# Nanobody design against a polynucleotide adenylyltransferase/metal dependent phosphohydrolase

Target, from Candidatus Moranbacteria: MINIADISIDKIIGGEFQNEIPELYELKNTFENNRWHHETTFEHTISVLSEYEKIISTNQIDWLDVKINNNSKKSLLRIAILLHDISKNETMLIANDKTNSFPNHEEKGAIKAKNILKRFELSDDEKKFIISIIENHGQPHKILGSREDCEQALNDFKIKMPNIYNETMLLAMVDTMGSKLEQNEKENYDFRISKYKNILELI

Starting nanobody, numbered sequentially along the chain: EVQLVESGGGLVQAGGSLRLSCVASGITIRNRIIAWYRQPPGNERDWVATIWKDLTYYADSVKGRFTVSRDNAKNTLYLQMNSLEPEDTATYYCWDFYEDIWGQGTLVTVSS

All structures and binding effects here are predictions from computed models, not measurements.

## CDR2 and CDR3

Problem, round 1: Is the W52→T, Y57→K, F97→I variant a stronger binder than its parent, the starting nanobody?

Solution: No, it is predicted to be much weaker. In the parent, W52 lies against target I13, E43 and I46, Y57 against I9, D10 and I13, and F97 against Y25, K28 and F42. Without these rings, no reliable pose emerges.

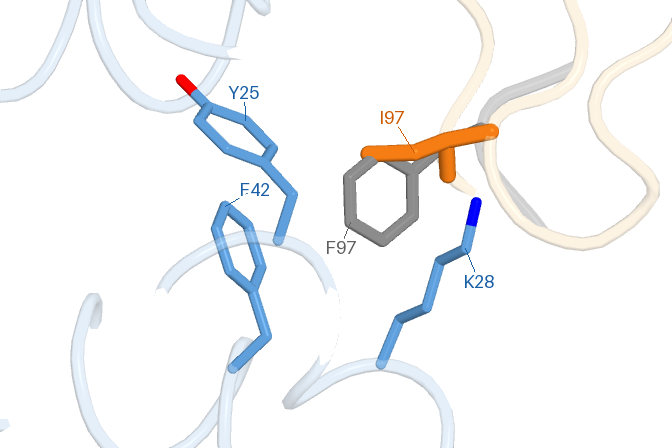
F97→I near target Y25, K28 and F42, overlaid on the parent's pose, with the old side chain gray, the new orange and the target blue. Only one of the repeated predictions is pictured each time, with dashes for its possible hydrogen bonds; the text follows the consensus of the predictions, so the two can differ.

Problem, round 2: Would W52→R, Y57→V and F97→I compromise the binder's hold?

Solution: Yes, severely, by prediction. The same rings go, and the placement is again uncertain. Lost nonpolar surface may explain both rounds, though neither isolates one replacement.

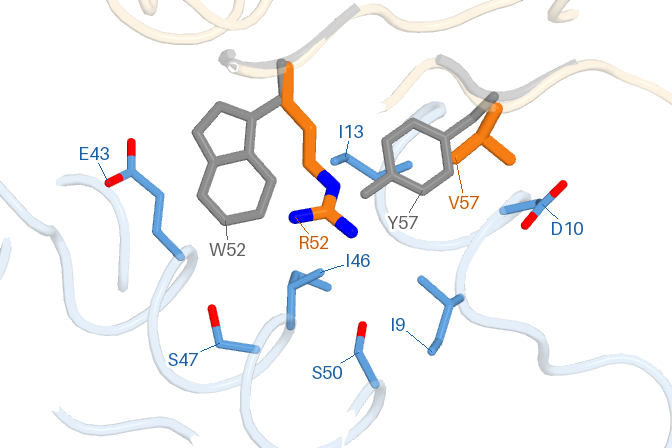
W52→R and Y57→V on the parent's pose, near target I9, I13, E43 and I46.

Problem, round 3: Are W52→F, L55→Y and Y98→R together harmful or helpful?

Solution: Helpful, the model suggests, and this variant becomes the parent. The pose shifts, and F52 rests on target E43, I46 and S47. Where L55 had no lasting contact, Y55 covers target S47, S50 and E51, hydrogen-bonding to E51 and the S47 backbone. R98 trades tyrosine's hydrogen bond with target E43 for a salt bridge and bonds to the H38 backbone. Binder K53 also pairs with target E39, so positive charge seems to suit this acidic patch.

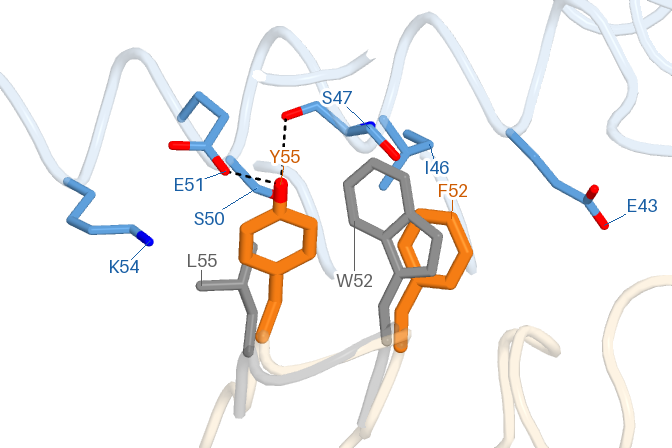
W52→F and L55→Y near target E43, I46, S47, S50 and E51, with the old binder laid onto the new pose.

Problem, round 4: What does F52→P do to binding?

Solution: It greatly weakens predicted binding, leaving no trustworthy pose. Proline probably cannot cover target E43, I46 and S47 as phenylalanine does, and may distort CDR2.

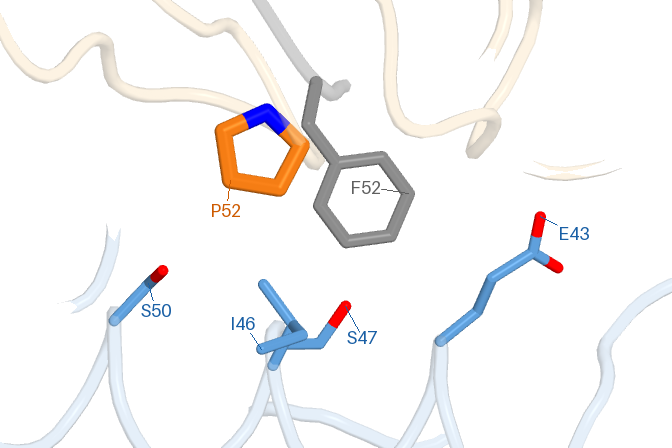
F52→P beside target E43, I46 and S47.

Problem, round 5: Would Y57→F leave the nanobody binding any differently from the parent?

Solution: No, essentially no differently in the model, so Y57 stays. Phenylalanine keeps the contact with target I9 but loses the hydrogen bond to S50, suggesting that the ring matters more than the hydroxyl.

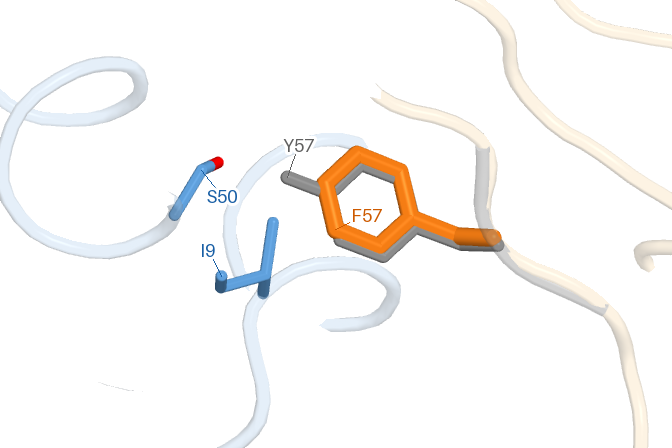
Y57→F beside target I9 and S50.

## CDR1 and its neighbours

Problem, round 6: Is the I33→T variant a stronger binder than the parent?

Solution: No, it is computed to be far weaker. Isoleucine touches target I13, whereas threonine hydrogen-bonds to E43 instead. That bond apparently cannot make up for the lost nonpolar contact.

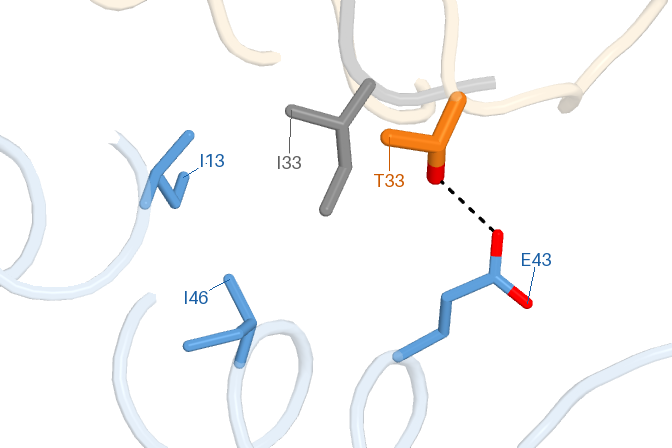
I33→T near target I13, E43 and I46.

Problem, round 7: Would I33→F compromise the binder's hold?

Solution: Unlikely; the predicted hold tightens greatly, and this variant becomes the parent. Phenylalanine keeps target I13 and also reaches F42, plausibly filling this hydrophobic patch better. Binder W47 and T50 settle against target I13, while W95 and F97 leave it.

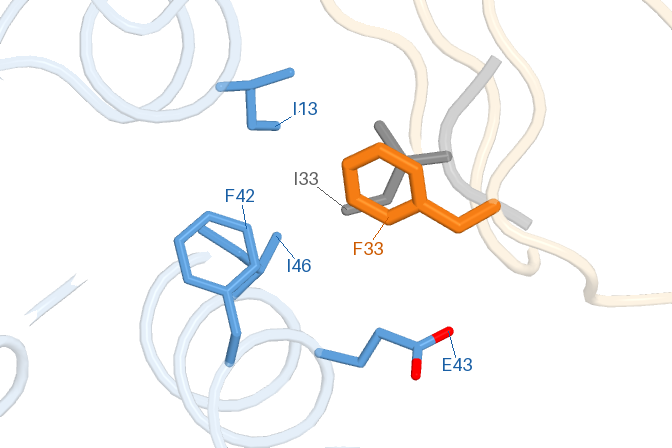
I33→F near target I13, F42 and I46.

Problem, round 8: Are F33→W, T50→I and F97→R together harmful or helpful?

Solution: Very harmful, by prediction. The pose shifts, W33 leaves target I13 and F42 for E43 and I46, and I50 only grazes I13. R97 forms a salt bridge with target E43 but gives up phenylalanine's contacts with K28, T40 and F42. Uncovering the hydrophobic patch may be the shared cost.

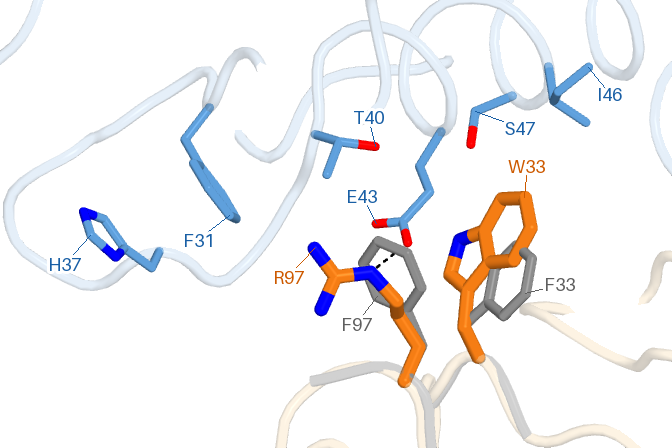
F97→R and F33→W near target T40, E43 and I46, with the old binder laid onto the new pose.

## CDR2 and its surroundings

Problem, round 9: What does Y57→H do to binding?

Solution: It sharply weakens modelled binding. Histidine keeps target I9 and I13 and gains a hydrogen bond to D10, but loses I46 and the bond to S50. Since phenylalanine was tolerated earlier, the smaller, more polar ring is the likelier problem.

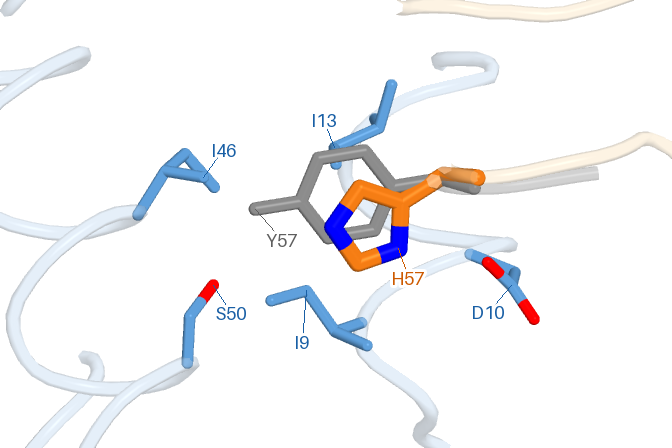
Y57→H among target I9, D10, I13, I46 and S50.

Problem, round 10: Would Y55→L leave the nanobody binding any differently from the parent?

Solution: Yes, much more weakly, the model predicts. Tyrosine spans target S47, S50 and E51 and hydrogen-bonds to E51, while leucine merely brushes S50. This reversal suggests that Y55 contributed to the gain in round 3.

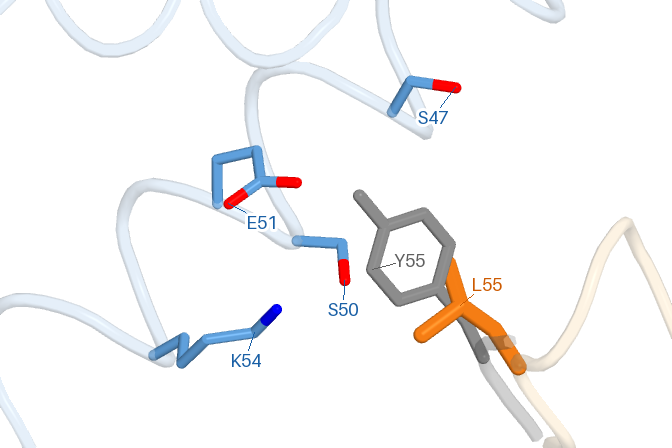
Y55→L beside target S47, S50 and E51.

Problem, round 11: Is the T50→D, Y58→D, R98→S variant a stronger binder than the parent?

Solution: No, it is expected to be far weaker, with no dependable pose. In the parent, T50 touches target I13, Y58 skims D10 and R98 bonds to the H38 backbone. Adding two acids and removing a positive charge probably suits this acidic surface poorly.

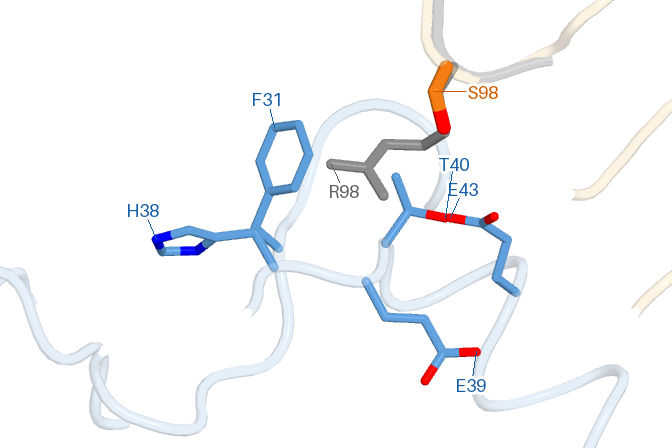
R98→S on the parent's pose, near target H38, E39 and E43.

## Around the target's I13 and F42

Problem, round 12: Would F33→R compromise the binder's hold?

Solution: Yes, badly, according to the model, which finds no convincing pose. Arginine would bring a charge to where phenylalanine meets target I13 and F42, and burying it there is probably costly.

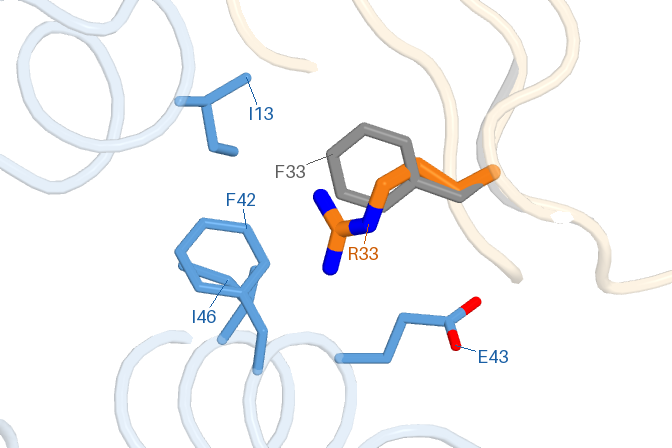
F33→R on the parent's pose, near target I13, F42 and E43.

Problem, round 13: Is F33→L harmful or helpful?

Solution: Neither, by prediction, so F33 stays. Leucine loses target F42 and only lightly touches I13 and E43. It preserves the nonpolar character, but the contacts do not explain why it matches phenylalanine when isoleucine falls short.

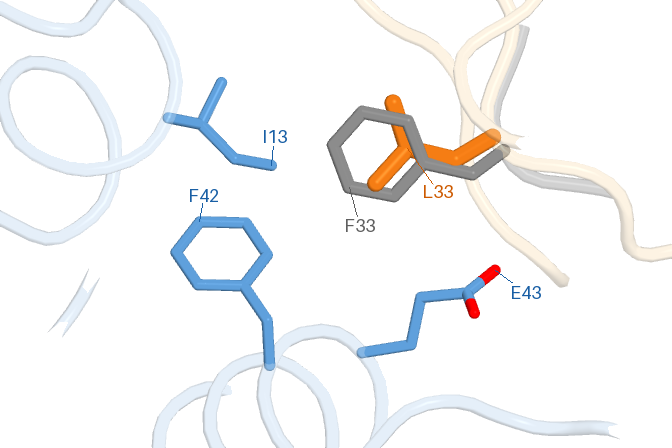
F33→L near target I13, F42 and E43.

Problem, round 14: What do F33→Y, Y55→F and F97→E do to binding?

Solution: They greatly weaken computed binding. Y33 keeps target I13 but exchanges F42 for E43, and F55 loses S47 and the hydrogen bond to E51. E97 abandons target K28, T40 and F42 and puts a negative charge beside E43. Any of these could contribute.

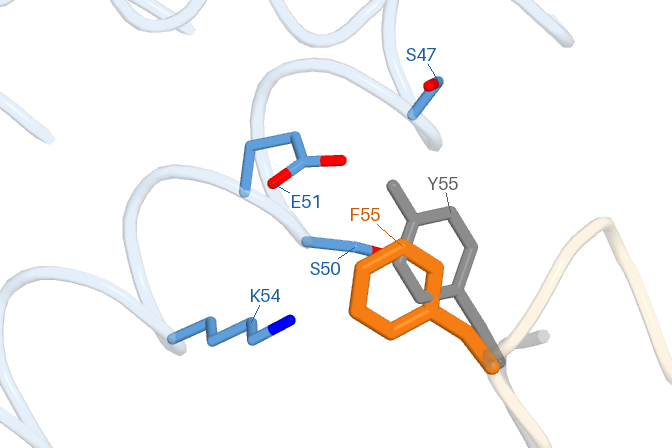
Y55→F beside target S47, S50 and E51.

## CDR2 along the target's E43–E51 helix

Problem, round 15: Would F52→Y leave the nanobody binding any differently from the parent?

Solution: Yes, more weakly in the model. Tyrosine keeps target E43 and hydrogen-bonds to E39, but no longer lies against I46 and S47. The added hydroxyl may draw the ring away from its seat.

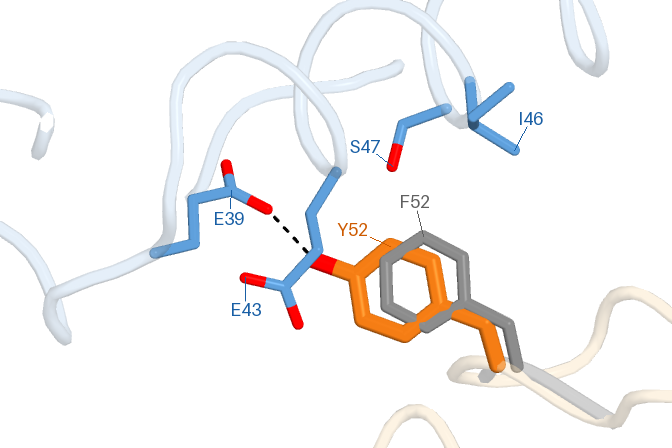
F52→Y near target E39, E43, I46 and S47.

Problem, round 16: Is the F52→Y, Y55→Q, Y57→H variant a stronger binder than the parent?

Solution: No, it is predicted to be much weaker, and its placement is unresolved. The parent's three rings cover target I9, I13 and the helix from E43 to E51. Two of these replacements already hurt singly, so the effect of Q55 cannot be separated.

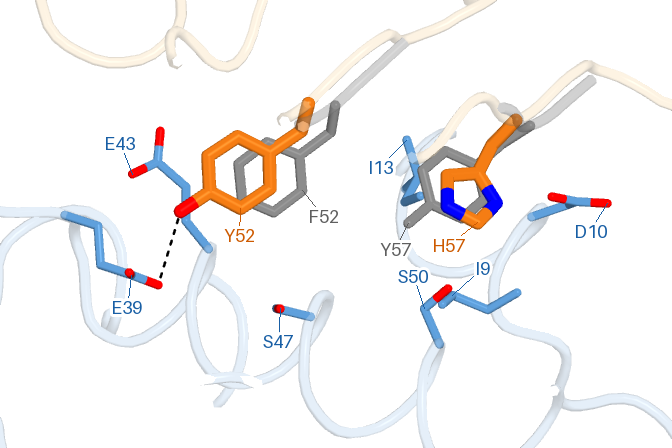
Y57→H and F52→Y near target I9, I13, E39, E43 and S50.

## The whole interface

The best design comes from round 7. It carries I33→F, W52→F, L55→Y and Y98→R, and is predicted to bind far better than the starting nanobody, in a confidently modelled pose.

Final sequence: EVQLVESGGGLVQAGGSLRLSCVASGITIRNRFIAWYRQPPGNERDWVATIFKDYTYYADSVKGRFTVSRDNAKNTLYLQMNSLEPEDTATYYCWDFREDIWGQGTLVTVSS

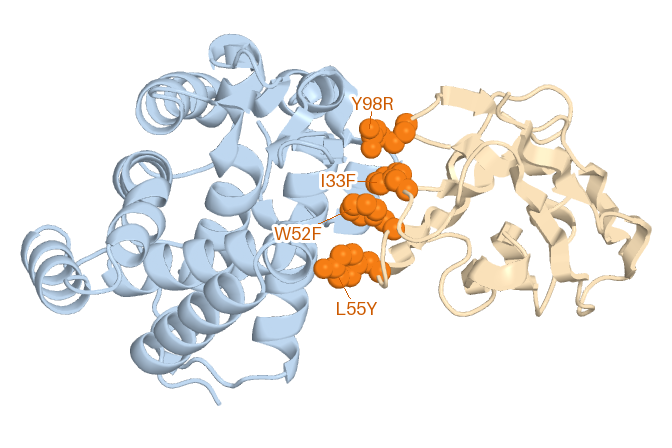
The final complex, with the target pale blue, the binder pale orange and side chains that differ from the start as orange spheres.

The predictions favor a nonpolar centre on the binder. Position 33, facing target I13 and F42, suits phenylalanine or leucine. CDR2 does best with phenylalanine at 52 against target I46 and S47, tyrosine at 55 reaching E51, and tyrosine or probably phenylalanine at 57 against I9.

Other contacts look supportive but are not tested singly. Binder W47 and T50 cover target I13, and F97 covers K28, T40 and F42. Binder K53 and K63 pair with target E39 and D10, while R98 bonds to the H38 backbone.

The predictions discourage threonine or arginine at binder position 33, proline or tyrosine at 52, leucine at 55 and histidine at 57. Combinations that strip several rings or add acids also fare poorly. On this surface, a new hydrogen bond does not appear to repay lost hydrophobic packing.